The starting design was a nanobody (VHH) directed against a DUF2958 domain-containing protein from Arcobacteraceae. All structures and binding outcomes described here were computed, and none was measured in an experiment.

Target sequence, possibly a single domain of the protein: MYENFTDEQLKGIPALYAQDGLGEEKTKVYLKVSLRDYIWLITEYNPEEDLFFGFACLGDVEMAELGYISKIELEGIVNEYPVEVEKVDITLKEAKEKWIN

Starting nanobody sequence: EVQLVESGGGVVQPGGSLRLSCAASGFTGIIMVMYWYRQAAGIERELIASIQLVGFTAYVDSVKGRFTISRDNSENTMYLQMNSLRAEDTGLYYCTATTLEYDSSGDPVLLKYWGQGTLVTVSS

Modelled complex:
């Protein structure tokens, strides 16, 4: 049985709306969560609601955009499937160019 | 066997509303994401909205503000609320689902399923 996201993985992720209005060239990505072609790029986190904000792409680039991501639901996937979780220090623009093509 | 069954299509006047449903059954894994597509006569199928297991929703520009996708995980049912309908929204609406399942070798696989479609006609 795998545990929740670790404190170290969540450390330093800013609160919801902290990066609102910065644009993709300045918005920082803090976690990359991936399974095969599925990618969630986490930019903000509210621990009180167990809610992430970030960029999600599940194999369909046309629907890939910023939005809310349930941490509880994502942890369910991470605990059952071989999902990779990686701390990153990269802008949203760079991350999209590198991983979303 | 996996089945996706759409319902709720029909004939409606411009400016009217319809609510489509898509009920999923027969899958063994988890439904990672569900989509609505539509197809007008003589045109390629168009992806219009998506909803992920993790709550993330997305829409194409042509339907933003008019269409709302939602999902009832307890019933494995997805909905599309369509408001302010226009003649251009006429078409066959399909739901799809992508599941994460284990194959016979125990490897995780992503599988995509399509429904049969439900017809929406917007005309005066």
């Amino acid at each position: 049985m795998y545990e929740n996201f670790t404190d170290e993985q969540l450390k330093g992720i800013p609160a919801l709306y902290a990066q609102d209005g910065l644009g993709e060239e300045k918005t920082k990505v803090y976690l990359k969560v991936s399974l095969r072609d599925y990618i969630w790029l986490i930019t903000e986190y509210n621990p009180e609601e167990d809610l992430f904000f970030g960029f999600a792409c599940l194999g369909d680039v046309e629907m890939a955009e910023l939005g809310y991501i349930s941490k509880i639901e994502l942890e369910g996937i991470v605990n059952e499937y071989p999902v990779e979780v990686e701390k990153v220090d990269i802008t949203l623009k760079e991350a999209k160019e590198k991983w979303i093509n | 066997e996996v089945q996706l069954v759409e319902s709720g299509g029909g004939v409606v006047q411009p400016g009217g509303s319809l609510r489509l449903s898509c009920a999923a059954s027969g899958f063994t894994g988890i439904i990672m994401v569900m989509y609505w597509y539509r197809q007008a006569a003589g045109i390629e199928r168009e992806l219009i909205a998506s909803i992920q297991l993790v709550g993330f929703t997305a829409y194409v520009d042509s339907v933003k503000g008019r269409f709302t996708i939602s999902r009832d995980n307890s019933e494995n049912t997805m909905y599309l609320q369509m408001n302010s309908l226009r003649a251009e929204d006429t078409g066959l609406y399909y739901c799809t689902a992508t599941t994460l399942e284990y194959d016979s070798s125990g490897d995780p696989v992503l599988l995509k399923y399509w429904g049969q479609g439900t017809l929406v006609t917007v005309s005066s």

Residues are numbered sequentially along each chain, without an antibody numbering scheme.

All three CDR loops met the target in the starting model. In CDR1, Ile30 lay against target Tyr81, Met32 against target Tyr38, Trp40 and Ile77, and Val33 against target Leu58. CDR2 spanned strand and helix residues: Gln52 hydrogen-bonded to target Trp40, Leu53 and Val54 reached the helical surface, and Phe56 covered the strands around target Ala56. In CDR3, Leu100 and Tyr102 met target Tyr81, while Leu110 rested on target Tyr38. The framework added a contact from Leu47 to target Met63 and a salt bridge from Lys64 to target Glu65.

Each variant was made from, and compared with, the best design up to that point, called the incumbent.

## Variant 1: position 33

Phenylalanine in place of Val33, in CDR1, lowered predicted affinity. Valine had made a hydrophobic contact with target Leu58, whereas the variant could not be placed reliably on the target. The ring may have been too large for the space, although no dependable contacts were available to confirm this. Valine was retained.

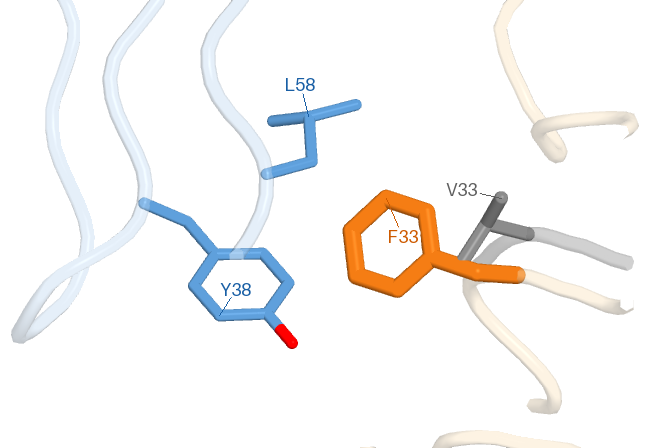
Phenylalanine (orange) in place of binder Val33 (gray), with target Tyr38 and Leu58 (blue). Here and below, any dashes link polar atoms that lie close in one sampled model; only those that persist from model to model count as bonds in the text.

## Variant 2: position 110

Glutamine in place of Leu110, in CDR3, left predicted affinity about the same. Both side chains lay against target Tyr38, suggesting that this contact did not require a purely hydrophobic partner. The starting design remained the incumbent.

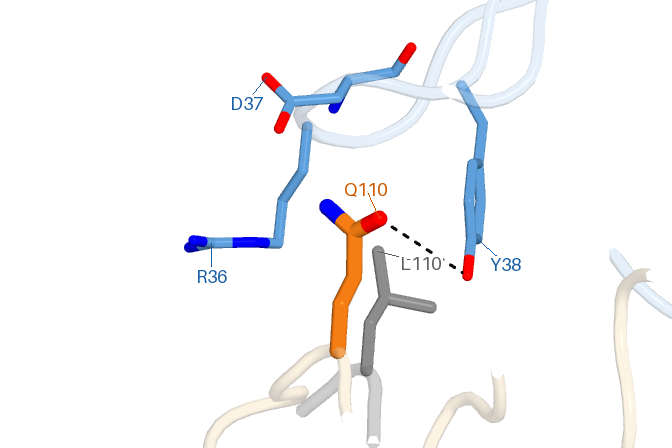
Glutamine in place of binder Leu110, with target Arg36, Asp37 and Tyr38.

## Variant 3: position 56

With threonine in place of Phe56, in CDR2, predicted affinity rose. Phenylalanine had spread over target Ala56, Glu65, Leu66 and Gly67. Threonine kept the contact with Ala56 and formed a hydrogen bond to the backbone of target Tyr68. Elsewhere, binder framework residue Asn73 gained a hydrogen bond to target Glu73.

A strand with accessible backbone groups may suit a small hydroxyl-bearing residue better than a broad nonpolar ring. This variant became the incumbent.

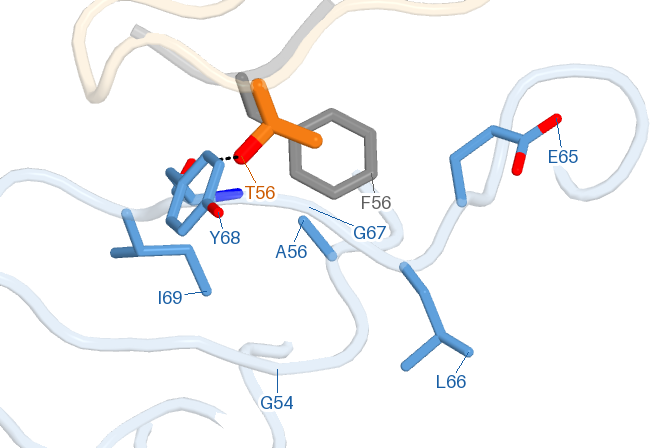
Threonine in place of binder Phe56, with target residues including Ala56, Glu65, Gly67 and Tyr68.

## Variant 4: position 53

Tyrosine in place of Leu53, in CDR2, raised predicted affinity. Like leucine, it lay against the target's helical residues Glu73 and Ile77, so the contact partners alone did not explain the gain. A side chain with a nonpolar body and a polar tip may better match this mixed surface. Tyr53 was carried forward together with Thr56.

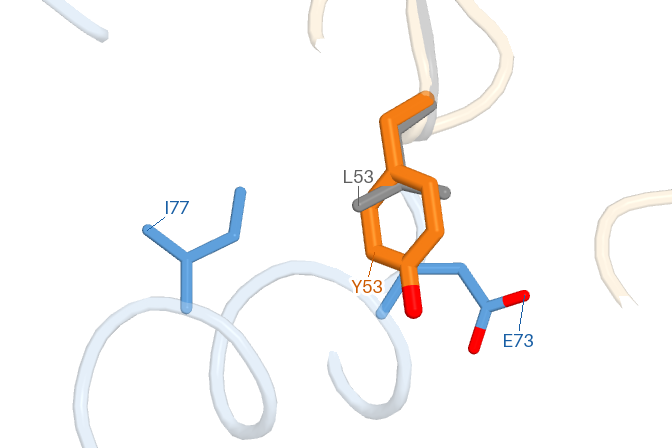
Tyrosine in place of binder Leu53, with target Glu73 and Ile77.

## Variant 5: position 59

Phenylalanine in place of Tyr59, in CDR2, made little difference to predicted affinity. Tyrosine had only grazed target Met63, and phenylalanine made no consistent contact with the target. The hydroxyl therefore appeared to contribute little at this peripheral position. The mutation was not kept.

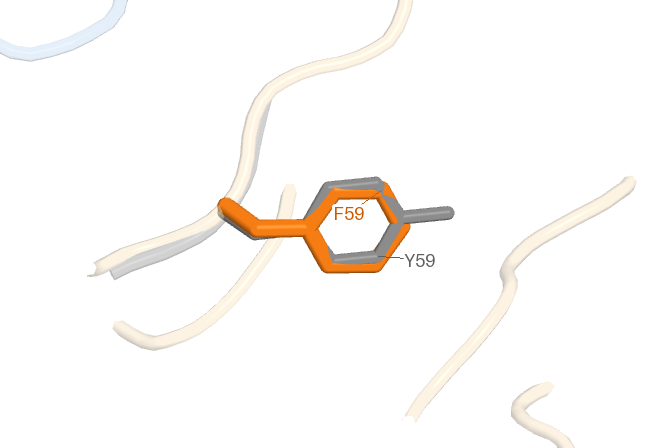
Phenylalanine in place of binder Tyr59, with no target residue near enough to be drawn.

## Variant 6: position 56

Serine in place of Thr56 caused predicted affinity to fall. Threonine's packing against target Ala56 and its hydrogen bond to the target Tyr68 backbone gave way to glancing contacts with target Ala56, Gly67, Tyr68 and Ile69. Serine retains the hydroxyl but lacks the methyl group, which probably helped both to fill space and to orient that hydroxyl. Thr56 stayed.

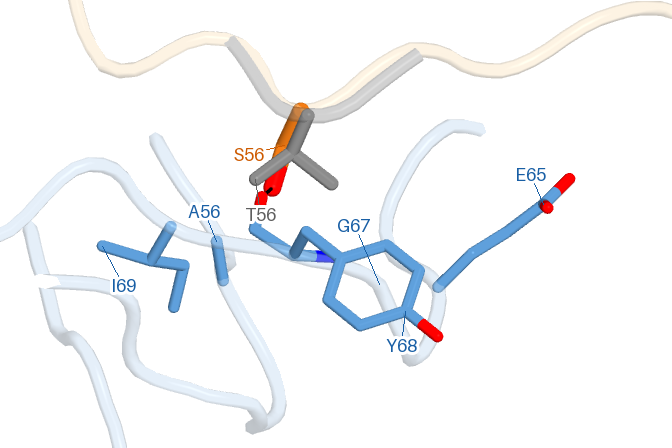
Serine in place of binder Thr56, with target Ala56, Glu65, Gly67, Tyr68 and Ile69.

## Variant 7: position 100

With tryptophan in place of Leu100, in CDR3, predicted affinity was essentially unchanged. Leucine had contacted target Leu35 and Tyr81, with a hydrogen bond from its backbone to Tyr81. Tryptophan extended the packing to target Tyr38, Ile77 and Val83 but lacked that bond.

Other binder contacts also changed. Met32 lost its contact with target Tyr38, and Pro108 lost its backbone hydrogen bond to target Arg36 while gaining a contact with target Leu35. These gains and losses may have cancelled, and the incumbent kept leucine.

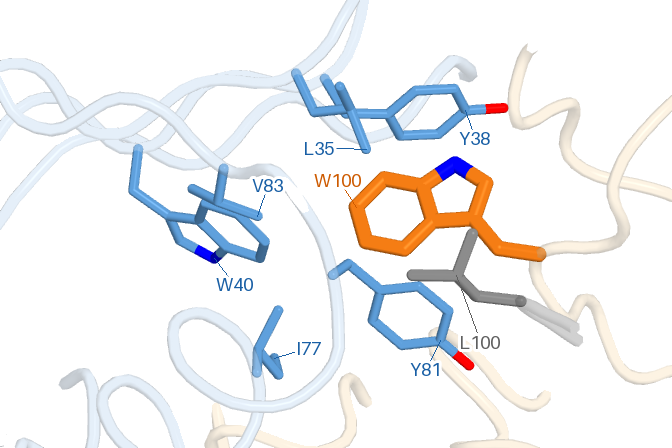
Tryptophan in place of binder Leu100, with target Leu35, Tyr38, Trp40, Ile77, Tyr81 and Val83.

## Variant 8: position 56

Asparagine in place of Thr56 reduced predicted affinity. It still met target Ala56, but its side chain hydrogen-bonded to the backbone of target Glu65, and the link to target Tyr68 now ran between the main chains. Binder Lys64 also regained its salt bridge with target Glu65. The added polar contacts did not account for the decline, which may instead reflect the loss of threonine's compact, branched fit. The mutation was set aside.

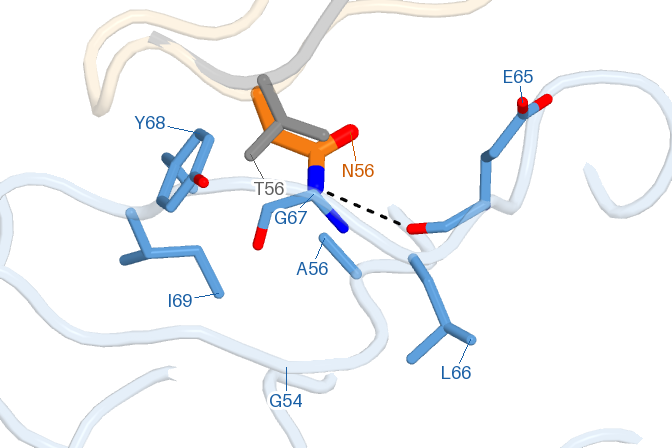
Asparagine in place of binder Thr56, with target residues including Ala56, Glu65 and Tyr68.

## Variant 9: position 54

With isoleucine in place of Val54, in CDR2, predicted affinity fell sharply. Valine had nestled among target Ile69, Glu73 and Leu74, its backbone hydrogen-bonded to that of target Ser70. The variant had no reliably modelled binding position. Isoleucine is larger by only a methylene group, so the result suggested a site with very little spare room. The incumbent was unchanged.

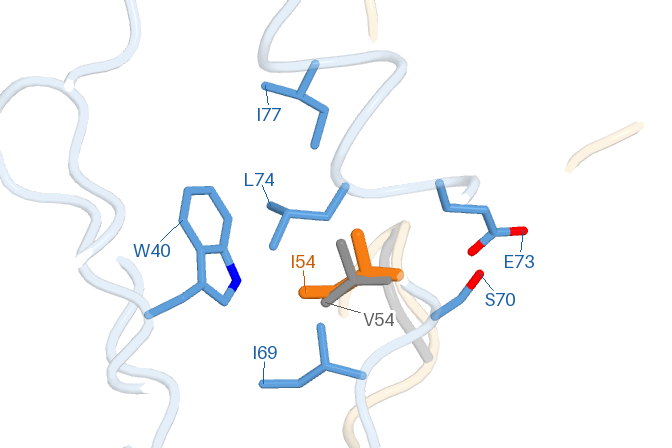
Isoleucine in place of binder Val54, with target Trp40, Ile69, Ser70, Glu73, Leu74 and Ile77.

## Variant 10: position 54

Alanine in place of Val54 produced a large fall in predicted affinity. The arrangement of the complex was too uncertain to assign new contacts. Removing valine's branches probably left too little side chain to pack against target Ile69 and Leu74, implying that the site needed to be filled. Valine was again retained.

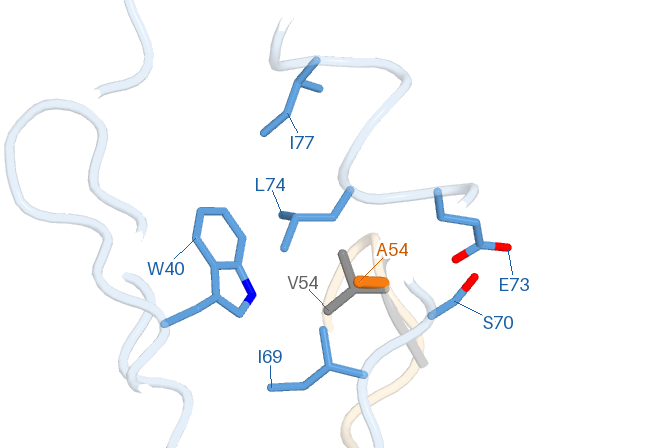
Alanine in place of binder Val54, with target Trp40, Ile69, Ser70, Glu73, Leu74 and Ile77.

## Variant 11: position 54

Tyrosine in place of Val54 lowered predicted affinity greatly, and the modelled complex was unreliable. A bulky ring would plausibly crowd the space beside target Ile69 and Leu74 and hinder the backbone pairing with target Ser70. Together with isoleucine and alanine, this result pointed to a narrow requirement for valine's size and shape. The incumbent stood.

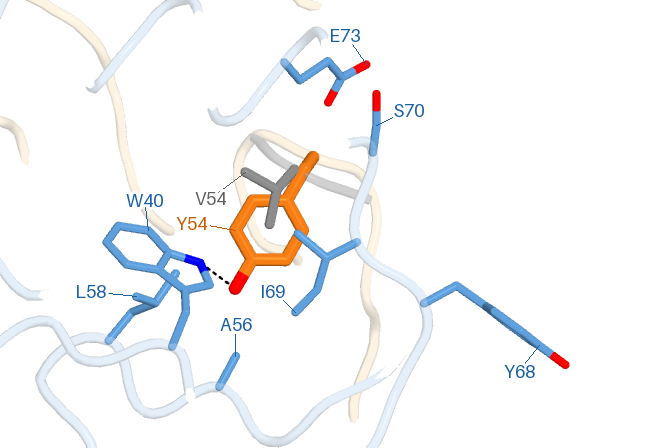
Tyrosine in place of binder Val54, with target residues including Trp40, Ile69, Ser70 and Glu73.

## Variant 12: position 56

With tryptophan in place of Thr56, predicted affinity fell. The indole lay across target Ala56, Glu65, Gly67 and Ile69 and hydrogen-bonded to the Glu65 backbone. As with asparagine, a bond between main chains replaced threonine's side-chain bond to target Tyr68. Phenylalanine and serine had also lacked that side-chain bond, suggesting that it mattered more than broad coverage of the strands. Threonine was kept.

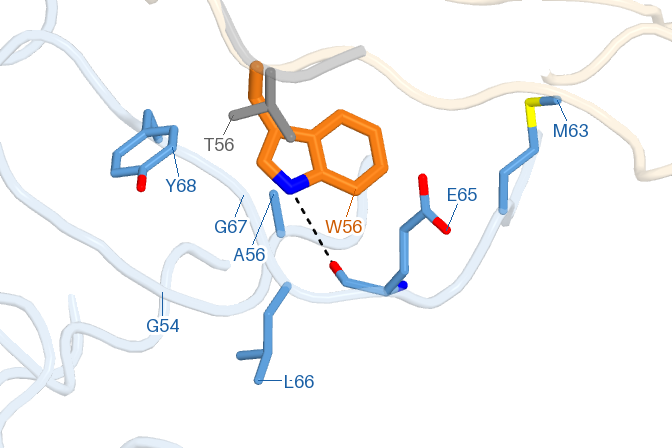
Tryptophan in place of binder Thr56, with target residues including Ala56, Glu65, Gly67 and Tyr68.

## Variant 13: position 52

Isoleucine in place of Gln52, in CDR2, brought a steep fall in predicted affinity. It preserved the contact with target Leu58 but lost the hydrogen bond to target Trp40, and binder Ile30 lost contact with target Ile77. Glutamine's amide can accept a hydrogen bond from an indole NH, so a hydrocarbon replacement may have left that group unpaired within the interface. Gln52 remained.

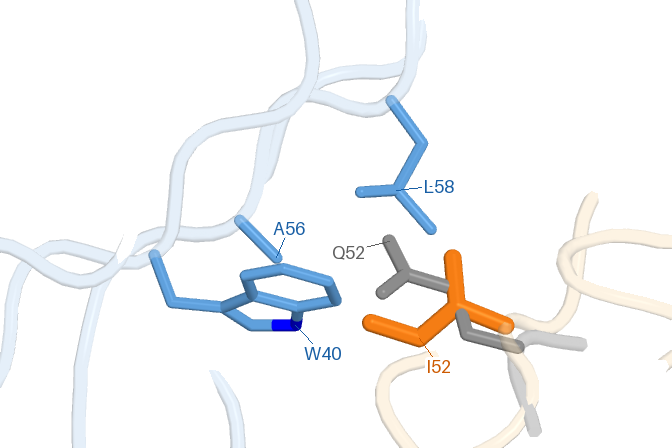
Isoleucine in place of binder Gln52, with target Trp40, Ala56 and Leu58.

## Variant 14: position 109

With aspartate in place of Val109, in CDR3, predicted affinity held roughly steady. Both residues only brushed target Arg36, and no salt bridge formed. The carboxylate was presumably too distant or poorly oriented to benefit from the nearby positive charge. The mutation was not carried forward.

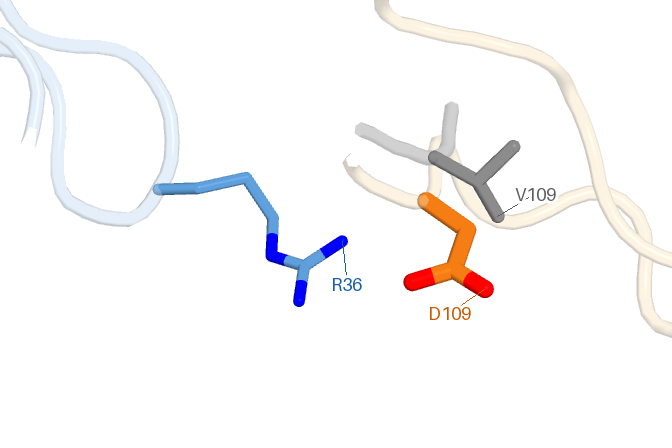
Aspartate in place of binder Val109, with target Arg36.

## Variant 15: position 102

Methionine in place of Tyr102, in CDR3, had no clear effect on predicted affinity. Tyrosine had rested against target Tyr81 and hydrogen-bonded to the backbone of target Glu80, whereas methionine lay against target Pro82. Either the new nonpolar contact compensated or the position contributed little. The incumbent kept tyrosine.

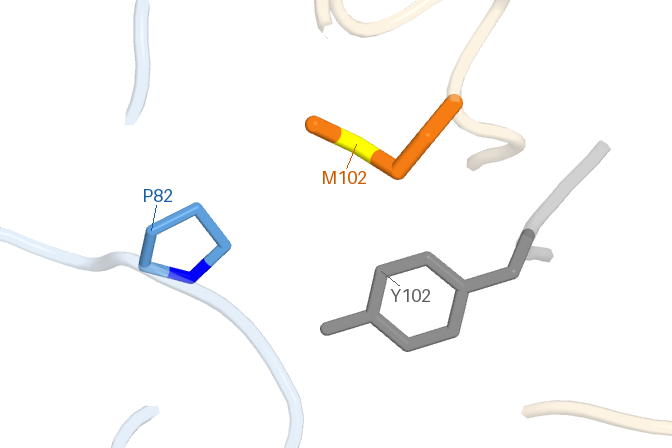
Methionine in place of binder Tyr102, with target Pro82 and the previous binder superimposed on the new pose.

## Variant 16: position 53

Lysine in place of Tyr53 gave about the same predicted affinity. Tyrosine's packing against target Glu73 and Ile77 was exchanged for a salt bridge with Glu73. Binder Tyr35 also gained a contact with target Asp60, and binder Thr56 a main-chain hydrogen bond with target Tyr68.

Charge pairing may have offset the lost packing. Unlike leucine, both tyrosine and lysine end in a group able to engage a carboxylate, which could explain their similar standing. Tyr53 was retained.

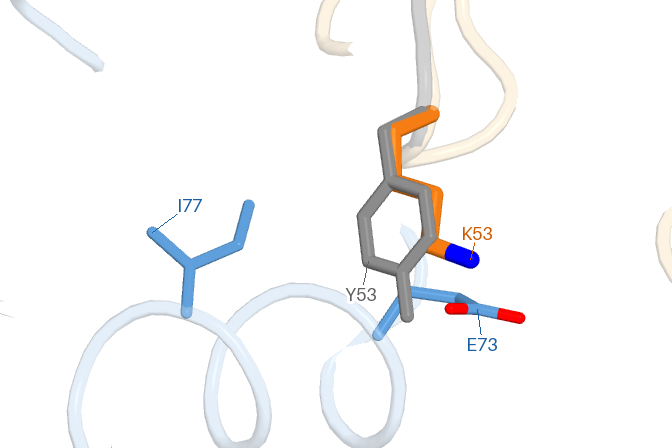
Lysine in place of binder Tyr53, with target Glu73 and Ile77.

## Variant 17: position 110

With aspartate in place of Leu110, predicted affinity rose. Where leucine had simply rested on target Tyr38, aspartate hydrogen-bonded to it and formed a salt bridge with target Arg36. Neutral glutamine here had changed little, as had aspartate at position 109, so the gain probably depended on both the negative charge and its placement. This variant became the incumbent.

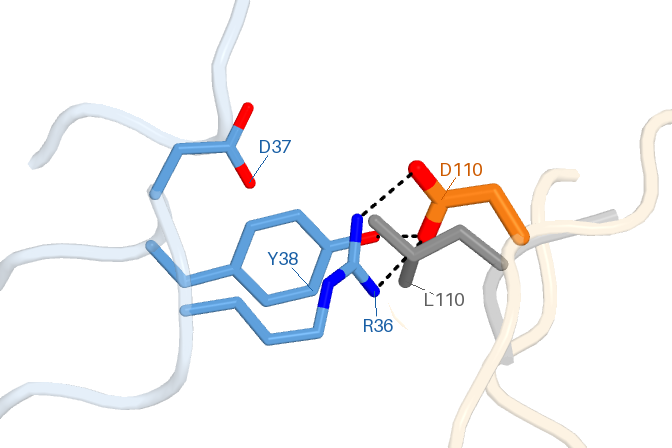
Aspartate in place of binder Leu110, with target Arg36, Asp37 and Tyr38.

## Variant 18: position 52

Isoleucine in place of Gln52, now in the incumbent carrying Asp110, made predicted affinity fall sharply. The contact with target Leu58 again survived while the hydrogen bond to target Trp40 disappeared. Binder Ile30 also lost contact with target Glu80, binder Val33 lost contact with target Leu58, and the backbone bond between binder Val54 and target Ser70 was gone. These wider losses suggested that glutamine helped seat both CDR1 and CDR2. The mutation was not adopted.

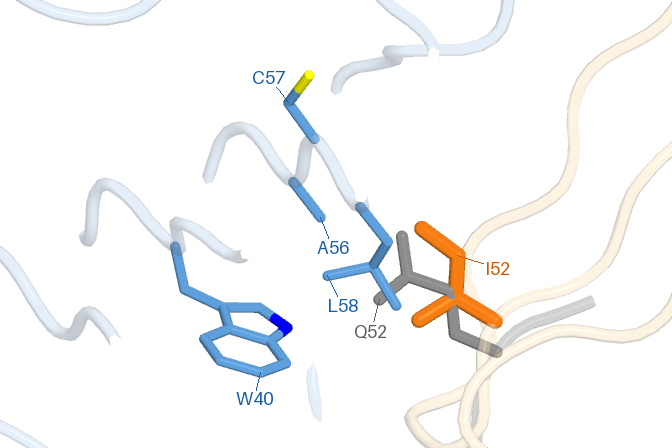
Isoleucine in place of binder Gln52, with target Trp40, Ala56, Cys57 and Leu58.

## The best design and the target's preferences

Variant 17 was the best design overall, with a predicted affinity far above that of the start and a confidently modelled interface. It carried tyrosine in place of Leu53, threonine in place of Phe56 and aspartate in place of Leu110.

Final nanobody sequence: EVQLVESGGGVVQPGGSLRLSCAASGFTGIIMVMYWYRQAAGIERELIASIQYVGTTAYVDSVKGRFTISRDNSENTMYLQMNSLRAEDTGLYYCTATTLEYDSSGDPVDLKYWGQGTLVTVSS

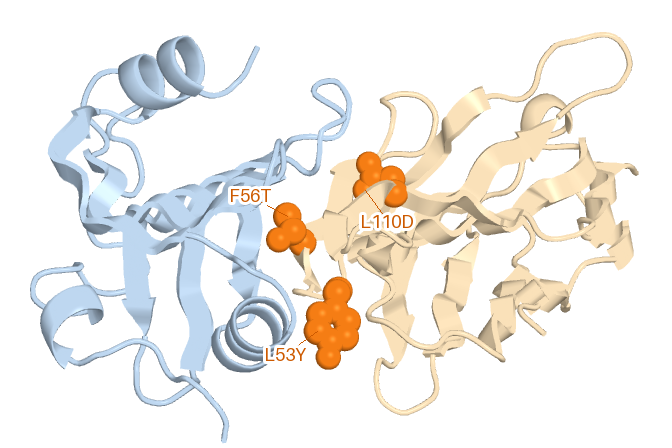
The whole final complex, with the target in pale blue, the binder in pale orange and the side chains that differ from the start as orange spheres.

The predictions favored a closely fitted CDR2. They called for glutamine at position 52 to hydrogen-bond with target Trp40, valine at 54 to fit beside target Ile69 and Leu74, and threonine at 56 to bond with the target Tyr68 backbone. Position 53 did best with a long, polar-tipped side chain facing target Glu73. Tyrosine hydrogen-bonded to that residue in the final model, and lysine had performed comparably.

Around this loop, the favored design kept hydrophobic contacts through binder Ile30, Met32, Val33 and Leu100, although the first two were never varied. At position 110, the predictions preferred an aspartate able to reach target Arg36 and Tyr38. The substitutions tried at binder positions 59, 100, 102 and 109 were tolerated without benefit.

The predictions weighed most heavily against changing the size of binder Val54 or replacing the amide of binder Gln52 with a hydrocarbon. They also disfavored phenylalanine at position 33, and serine, asparagine or a large aromatic residue at 56, even where the side chain touched more of the target.